User: A tyrosine at the end of a helix, touched by both antibody chains, marks this site on a bacterial transcriptional regulator.

The target sequence: MANEICPVRDVIARISDKWSILSIYALGAYGKLRFSELIHKIDGISHRMLTVTLRNLEGDGYIKRTVYAEVPPRVDYELTELGRSLMQELSGIIGWAEKNGKEILAFRNKK

The starting antibody Fv: VH: EVKLVESGGGLVKPGGSLKLSCTASGIKLSWYIMSWVRQIPEKRLEWVASIRLTGSTNYPDSVKGRFTISRDNVRNILYLQMSSLRSEDTALYYCARLGNDSYWGQGTLVTVSS VL: DIVMTQAAFSNPVTLGTSASISCRSTKSIDDSDGFNDLYWYLQKPGQSPQLLIYQLSNLASGVPDRFSSSGSGTDFTLRISRVEAEDVGVYYCAQIDEFSATFGGGTKLEIK

Backbone model:
Amino acid sequence: MANEICPVRDVIARISDKWSILSIYALGAYGKLRFSELIHKIDGISHRMLTVTLRNLEGDGYIKRTVYAEVPPRVDYELTELGRSLMQELSGIIGWAEKNGKEILAFRNKK
Amino acid sequence: EVKLVESGGGLVKPGGSLKLSCTASGIKLSWYIMSWVRQIPEKRLEWVASIRLTGSTNYPDSVKGRFTISRDNVRNILYLQMSSLRSEDTALYYCARLGNDSYWGQGTLVTVSS
Amino acid sequence: DIVMTQAAFSNPVTLGTSASISCRSTKSIDDSDGFNDLYWYLQKPGQSPQLLIYQLSNLASGVPDRFSSSGSGTDFTLRISRVEAEDVGVYYCAQIDEFSATFGGGTKLEIK
């Protein structure tokens, strides 16, 4: 059937990069943010990479982009309900990484 | 219509313990960083605990080791377990979501006195 | 550790005139592109604190545009362009991130 691609693999693949995870986490932790504020919260992300990341997250329904008719215009990003439910699941993985990070780094730095 | 309601405050002797509760409606506590902030009457606000999305917790040195924040995601209740209480812990304690959106309860008074 | 310092009282102001409230931090707050983790709260008499400004310069929902905030490094200012009676209260600056928060001592706005 035309829609019988593995949705689990596709969904996971589109959110498994560090920039997607960090963007979802920043919006979860801080709430609604402008593009420039997201650049600031996500250490090392480029303008181009954040643009691509936000387009993909918006395209999958995890974030919404809101344009306010102000002077100057304001554009905010925030998690949708779907995005917040995803963030809740990701928080388990992130928490696991925080708890086990010292041990993982110790193995990596064995030399 | 977010509503945060603190309870469990009261009078306690130095060295004692007290557990505060914050019942939330209109907001899922597990979706946000939640905090306890205290205020000595007519004085500054002081952050005393946060629980992050991951469940990890943070405390200032003034209360670290004595205070424990936790939450019950099913009942949507935030807790602050306080132990080894001192007179300087006397304050109005707020349950709050801090940051770019902000919600505060009305506070529950904790008095630590002999 | 960051300490946020405010004067306990503003200079008294006449209704309809401008007021400024200063805040200093002991460490530079990140101000890349003019954005940082600086917040302003108002506590009106008998009420819980309410958010006025987030991330240095963004107005919180429902806050009138006569409020503004500026600054960088260690020095920050909240400005109120046409003070109204409803603006009475204590103004707190704060540095807030995902790990912690630090509030200033608060500045009471006084009206003549």
């Amino acid at each position: 059937m035309a829609n019988e691609i593995c949705p689990v693999r596709d969904v996971i693949a589109r959110i498994s990069d560090k920039w997607s995870i960090l963007s979802i986490y920043a919006l979860g932790a801080y709430g609604k943010l402008r593009f420039s504020e997201l650049i600031h919260k996500i250490d090392g992300i480029s303008h181009r990479m954040l643009t691509v990341t936000l387009r993909n997250l918006e395209g999958d329904g995890y974030i919404k982009r809101t344009v306010y008719a102000e002077v100057p215009p304001r554009v905010d990003y925030e998690l949708t309900e779907l995005g917040r439910s995803l963030m809740q699941e990701l928080s388990g993985i992130i928490g696991w990484a925080e708890k086990n990070g010292k041990e993982i780094l110790a193995f990596r730095n064995k030399k | 219509e977010v509503k945060l309601v603190e309870s469990g405050g009261g009078l306690v002797k130095p060295g004692g313990s007290l557990k505060l509760s914050c019942t939330a409606s209109g907001i899922k506590l597990s979706w946000y960083i939640m905090s306890w902030v205290r205020q000595i009457p007519e004085k500054r606000l002081e952050w005393v605990a946060s629980i992050r999305l991951t469940g990890s917790t943070n405390y200032p040195d003034s209360v670290k080791g004595r205070f424990t924040i936790s939450r019950d995601n099913v009942r949507n209740i935030l807790y602050l377990q306080m132990s080894s209480l001192r007179s300087e812990d006397t304050a109005l304690y707020y349950c709050a979501r801090l940051g770019n959106d902000s919600y505060w309860g009305q506070g529950t008074l904790v008095t630590v006195s002999s | 550790d960051i300490v946020m310092t405010q004067a306990a009282f503003s200079n008294p102001v006449t209704l309809g005139t401008s007021a400024s409230i200063s805040c200093r931090s002991t460490k530079s707050i990140d101000d890349s592109d003019g954005f940082n983790d600086l917040y302003w709260y108002l506590q009106k008499p008998g009420q819980s604190p309410q958010l006025l400004i987030y991330q240095l310069s963004n107005l919180a929902s429902g806050v009138p545009d006569r409020f503004s905030s500026s600054g960088s490094g260690t020095d920050f200012t909240l400005r109120i362009s046409r003070v109204e009676a409803e603006d009475v209260g204590v103004y707190y600056c704060a540095q807030i991130d995902e790990f912690s928060a630090t509030f200033g001592g608060g500045t009471k706005l006084e009206i003549k």

How should I read what follows?

Advisor: All structures and effects on binding here come from a prediction model, and none from laboratory measurement. That tyrosine is target Tyr30. Antibody residues carry HC or LC for heavy or light chain, and unprefixed residues are the target's. Numbering is sequential along each chain. Each step is compared with the working design, the best so far.

User: What happens with HC Thr54Gln in CDR-H2 and LC Tyr54His in the framework?

Advisor: The modelled interaction gets weaker. HC Thr54 lies against Ser91, Ile94 and Gly95 and hydrogen-bonds to Glu98. Glutamine keeps these contacts and reaches Tyr25, but neighbouring HC Leu53 loses Tyr25 and its backbone bond to Ser91, so the longer side chain may displace the loop. LC His54 also gives up the tyrosine's faint target contacts.

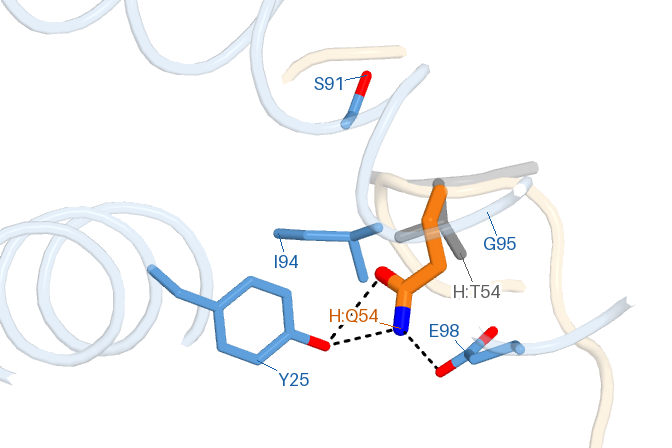
HC Thr54Gln beside Tyr25, Ser91, Ile94, Gly95 and Glu98, with the old side chain gray, the new one orange and target residues blue. The close-ups each come from a single predicted structure, whose polar contacts are dashed; the text goes by what most predictions agree on, which may be fewer bonds.

User: And HC Tyr32Trp in CDR-H1 with HC Arg97Leu in CDR-H3?

Advisor: This pair is predicted to be damaging. Tryptophan rests on Arg84 as tyrosine does, while leucine removes a positive charge near Arg84 and makes no steady contact. Relieving that repulsion might be expected to help, so the contacts leave the loss unexplained.

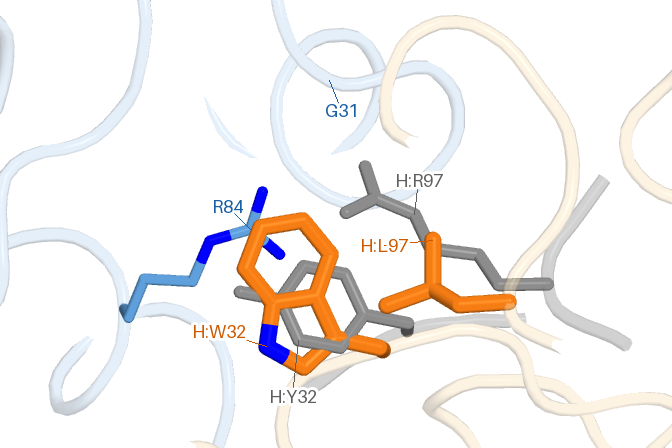
HC Tyr32Trp and HC Arg97Leu with Gly31 and Arg84.

User: What about HC Trp31Ser in CDR-H1 with LC Asp37Tyr in CDR-L1?

Advisor: The design is far less likely to bind, by the model. Serine keeps the backbone bond to Arg84 but loses tryptophan's packing and hydrogen bond with Gln88, probably being too short. LC Tyr37 replaces a salt bridge to Lys41 with a hydrogen bond. Either change could be responsible.

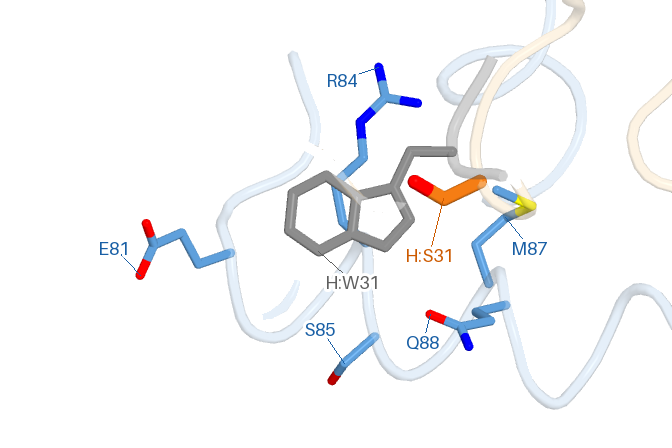
HC Trp31Ser with Glu81, Arg84, Ser85, Met87 and Gln88.

User: How does HC Arg97Gln fare with LC Gln55Asn in CDR-L2?

Advisor: The pair is predicted to be tolerated, with no clear gain. HC Gln97 removes the like charge near Arg84 without making a steady contact, and the shorter LC Asn55 still leans on Glu37. That repulsion seems to matter little, and the starting design stays.

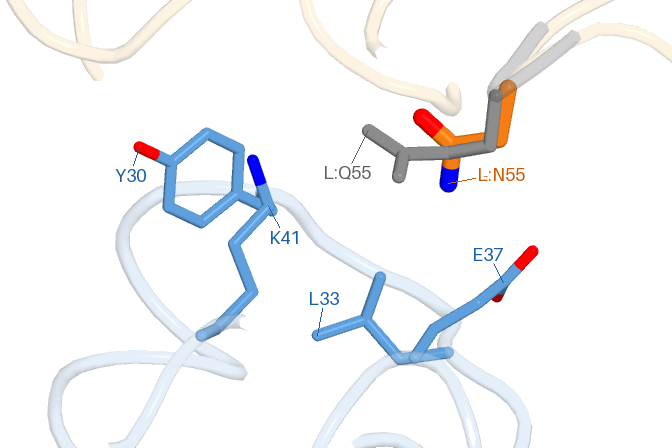
LC Gln55Asn with Tyr30, Leu33, Glu37 and Lys41.

User: What do HC Tyr32Gln and HC Arg97His do?

Advisor: The modelled interaction gets much weaker. Glutamine leaves Arg84 and only grazes Gly28, while histidine just brushes Ala29. Hydrogen bonds from HC Trp31, HC Leu53 and HC Asn100 disappear too. An aromatic ring against arginine's flat, charged end may help seat the heavy chain, though the histidine could share the blame.

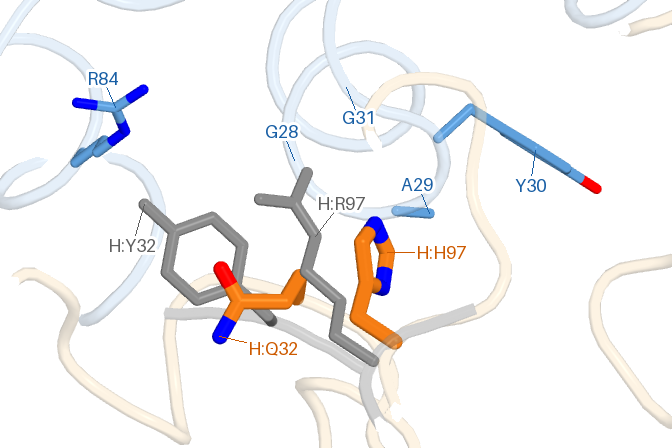
HC Tyr32Gln and HC Arg97His with Gly28, Ala29, Tyr30, Gly31 and Arg84.

User: And LC Asn58Lys in CDR-L2 with LC Ile96Leu in CDR-L3?

Advisor: Together they are predicted to be damaging. LC Asn58 hydrogen-bonds to both Arg34 and Glu37. Lysine forms a salt bridge with Glu37 but brings its positive charge close to Arg34, so a neutral amide probably suits these opposite charges better. Neither residue at LC 96 touches the target steadily.

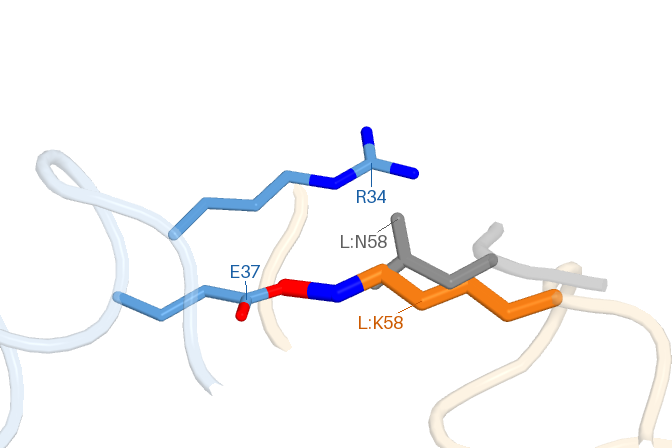
LC Asn58Lys with Arg34 and Glu37.

User: What comes of HC Arg52Lys in CDR-H2 with LC Ser32Gly in CDR-L1?

Advisor: By the model, binding becomes less likely. HC Arg52 forms a salt bridge with target Glu98, whereas lysine hardly reaches it, perhaps lacking arginine's length and broad tip. HC Leu53 and LC Glu98 also lose their packing on Tyr25. LC 32 has no steady contact either way, though glycine could loosen its loop.

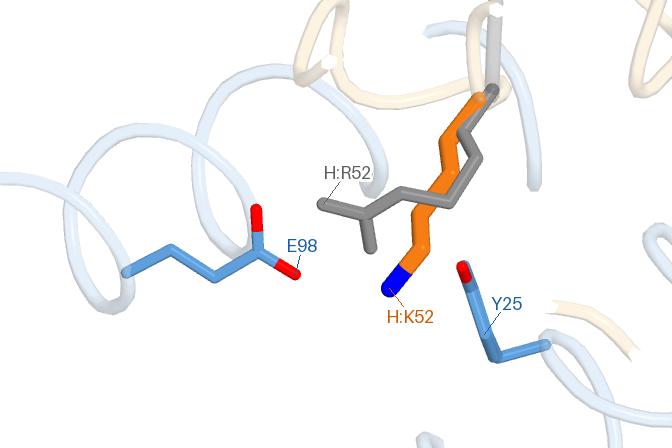
HC Arg52Lys with target Tyr25 and Glu98.

User: What about LC Asp33Asn with LC Asp37Tyr, both in CDR-L1?

Advisor: The modelled interaction gets stronger, and this becomes the working design. LC Asp33 has no steady contact, but asparagine settles against His40 with a backbone hydrogen bond. LC Tyr37 trades the Lys41 salt bridge for a hydrogen bond and packs on Tyr30, while LC Phe35 gains Tyr30 and Lys41. An aromatic cluster plausibly repays the lost charge pair. Since LC Tyr37 works in this pairing, HC Ser31 looks the likelier cause of the earlier large drop.

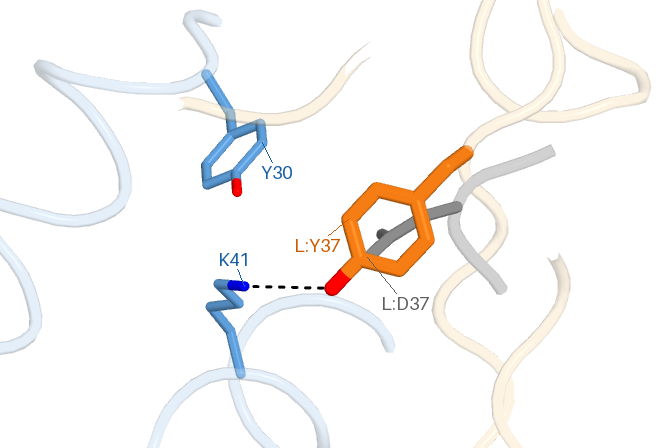
LC Asp37Tyr with Tyr30 and Lys41.

User: How about HC Tyr32Ser with HC Ser56Lys in CDR-H2?

Advisor: That combination is predicted to be damaging. HC Ser32 loses the ring's contact with Arg84. HC Lys56 only skims target Glu98, as the serine does in the working design, so no salt bridge compensates. This again hints that the ring matters.

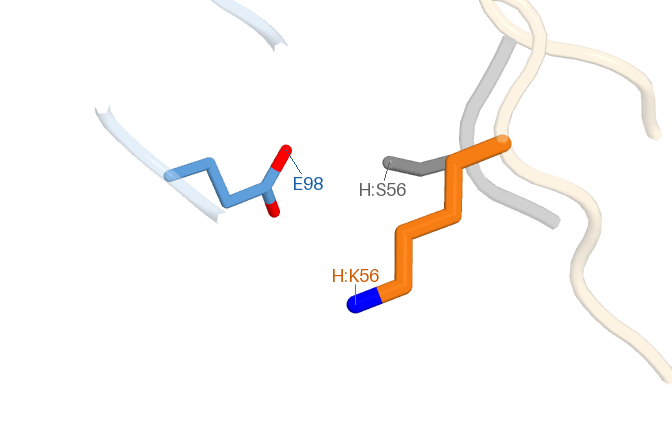
HC Ser56Lys with target Glu98.

User: And LC Tyr54Gln with LC Glu98Phe in CDR-L3?

Advisor: The design is much less likely to bind, by the model, which cannot place it on the target with confidence. In the working design, LC Tyr54 rests on Lys32, and LC Glu98 hydrogen-bonds to Tyr25 and, through backbone, to Tyr30. Phenylalanine's side chain cannot replace the Tyr25 bond, but without a reliable structure the cause remains uncertain.

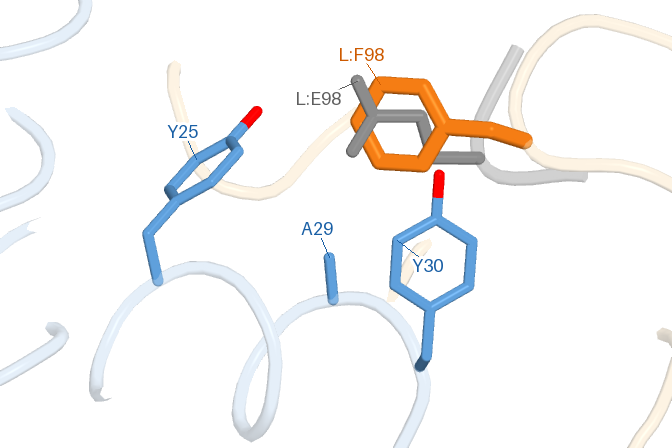
LC Glu98Phe with Tyr25, Ala29 and Tyr30.

User: What happens with HC Thr54Trp and LC Phe35Tyr in CDR-L1?

Advisor: These are predicted to be severely damaging, and no trustworthy arrangement of the complex emerges. HC Thr54 sits against Ile94 and Gly95, where tryptophan may be too bulky. LC Phe35 nestles among Tyr30, Leu33, Glu37, His40 and Lys41, where even an added hydroxyl might not fit. Both explanations are tentative.

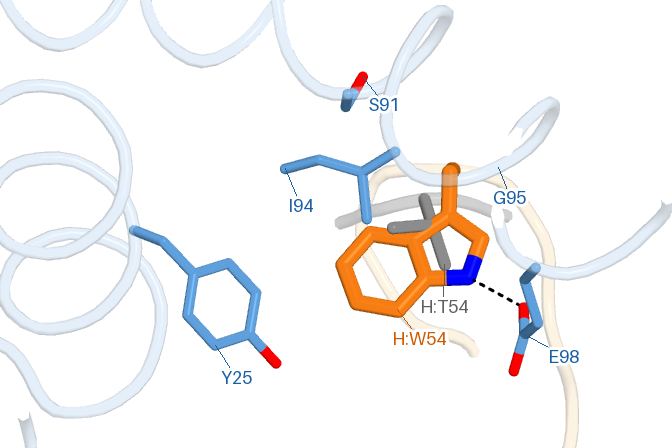
HC Thr54Trp with Tyr25, Ser91, Ile94, Gly95 and Glu98.

User: What about HC Trp31Gln with HC Leu53Met in CDR-H2?

Advisor: The pair is predicted to be advantageous, and both changes are carried forward. Glutamine gives up tryptophan's contacts with Glu81 and Ser85 but, unlike serine, holds both Arg84 and Gln88. Methionine keeps leucine's packing on Tyr25, Gly28 and Met87 and adds Ala29, its flexible chain perhaps fitting this nonpolar patch better. HC Tyr32 also gains a hydrogen bond to Arg84, and HC Arg97 bonds to the backbone of Gly28 and Ala29. The credit cannot be split between the changes.

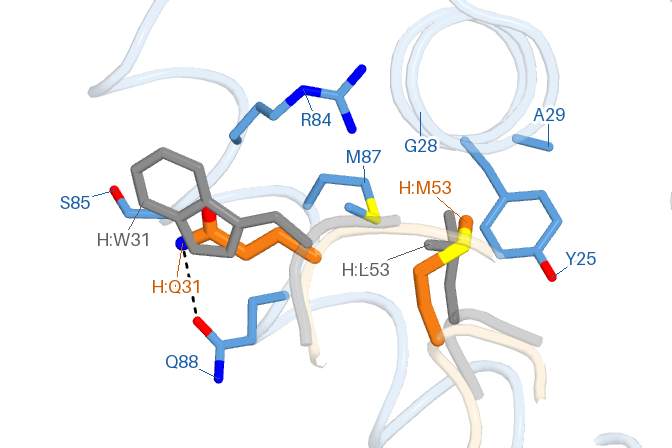
HC Trp31Gln and HC Leu53Met with Tyr25, Gly28, Ala29, Arg84, Ser85, Met87 and Gln88.

User: And HC Gly99Leu alone, in CDR-H3?

Advisor: Binding becomes more likely, by the model, so leucine joins the working design. Glycine scarcely meets Tyr30, whereas leucine packs against it, probably covering more of the ring with nonpolar surface. Nearby, LC Glu98 gains a salt bridge to Lys41, while LC Tyr37 loses its bond to that lysine and HC Arg97 its bond to Gly28. As the only change, leucine earns the credit.

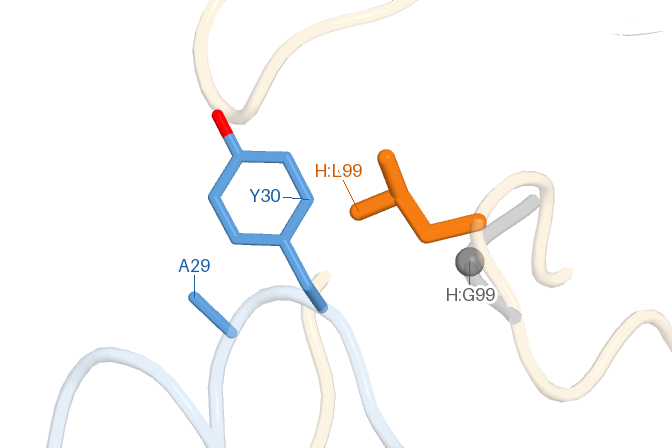
HC Gly99Leu with Ala29 and Tyr30.

User: What does LC Asp97Asn in CDR-L3 do?

Advisor: The modelled interaction is essentially unchanged. Both side chains only brush Tyr30, so the charge seems unimportant here. The working design keeps aspartate.

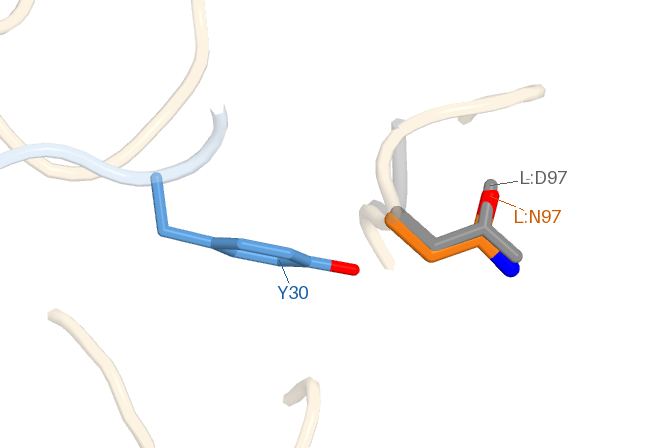
LC Asp97Asn with Tyr30.

User: How does LC Gln55Asn fare with LC Glu98Gly?

Advisor: The modelled interaction gets weaker. Glycine retains the backbone bond to Tyr30 but loses glutamate's packing there, its hydrogen bond to Tyr25 and its salt bridge to Lys41. LC Asn55 now only grazes Glu37. That asparagine is tolerated in an earlier pairing, so the missing glutamate is the likelier cause.

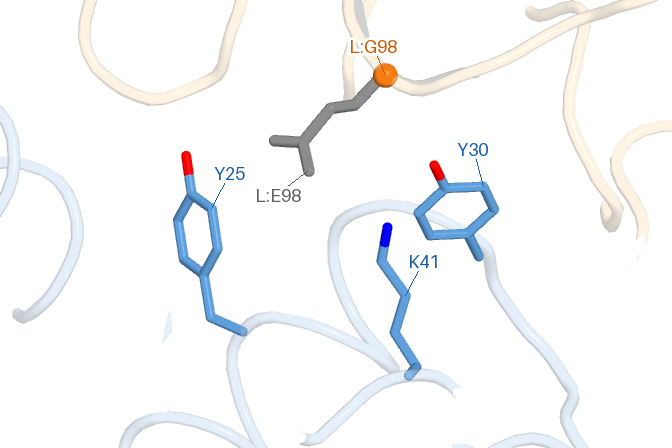
LC Glu98Gly with Tyr25, Tyr30 and Lys41.

User: And LC Ala101Ser in CDR-L3?

Advisor: It is predicted to be tolerated, without benefit. Neither residue contacts the target steadily, so the hydroxyl adds nothing evident to the interface and alanine stays.

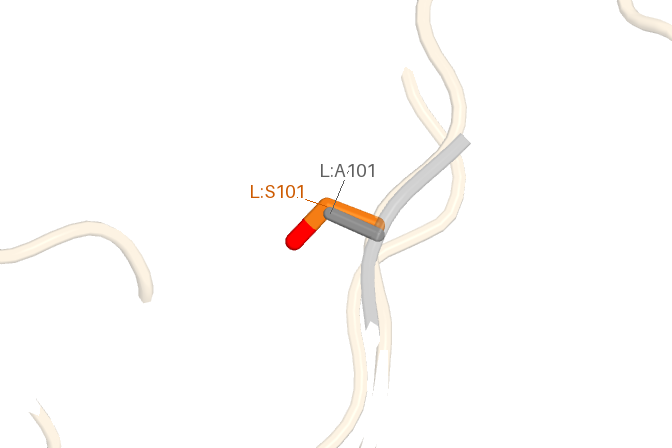
LC Ala101Ser, with no target residue near enough to draw.

User: Which design comes out best?

Advisor: The one combining HC Trp31Gln, HC Leu53Met, HC Gly99Leu, LC Asp33Asn and LC Asp37Tyr. Its modelled interaction is much stronger than the starting design's, and its interface is predicted with confidence.

Its sequence: VH: EVKLVESGGGLVKPGGSLKLSCTASGIKLSQYIMSWVRQIPEKRLEWVASIRMTGSTNYPDSVKGRFTISRDNVRNILYLQMSSLRSEDTALYYCARLLNDSYWGQGTLVTVSS VL: DIVMTQAAFSNPVTLGTSASISCRSTKSIDDSNGFNYLYWYLQKPGQSPQLLIYQLSNLASGVPDRFSSSGSGTDFTLRISRVEAEDVGVYYCAQIDEFSATFGGGTKLEIK

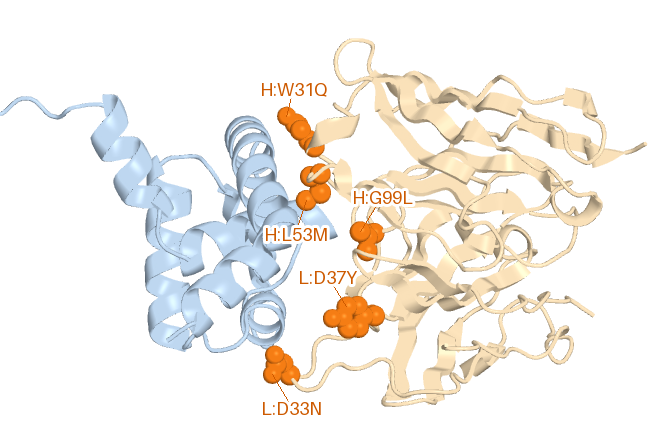
The whole final complex, with the target pale blue, the binder pale orange and side chains that differ from the start as orange spheres.

User: What does this target want from a binder?

Advisor: The predictions favor surrounding Tyr30 with nonpolar and aromatic side chains at HC 99, LC 35 and LC 37, while HC Asn100 bonds to the backbone there. They also favor a flexible hydrophobic residue at HC 53 over Tyr25, Gly28, Ala29 and Met87, with a small threonine beside it at HC 54.

Around that core, they favor well-matched polar partners: glutamine at HC 31 for Gln88, tyrosine at HC 32 for Arg84, glutamate at LC 98 for Tyr25 and Lys41, and asparagines at LC 33 for His40 and LC 58 for Arg34 and Glu37. Arginine at HC 52 also seems worth keeping.

They argue against enlarging HC 54, removing the ring at HC 32, shrinking HC 31 to serine, replacing LC Glu98, or putting a positive charge beside Arg34. Most of these lessons come from paired changes, so the best-supported single one is the predicted gain from packing HC Leu99 against Tyr30.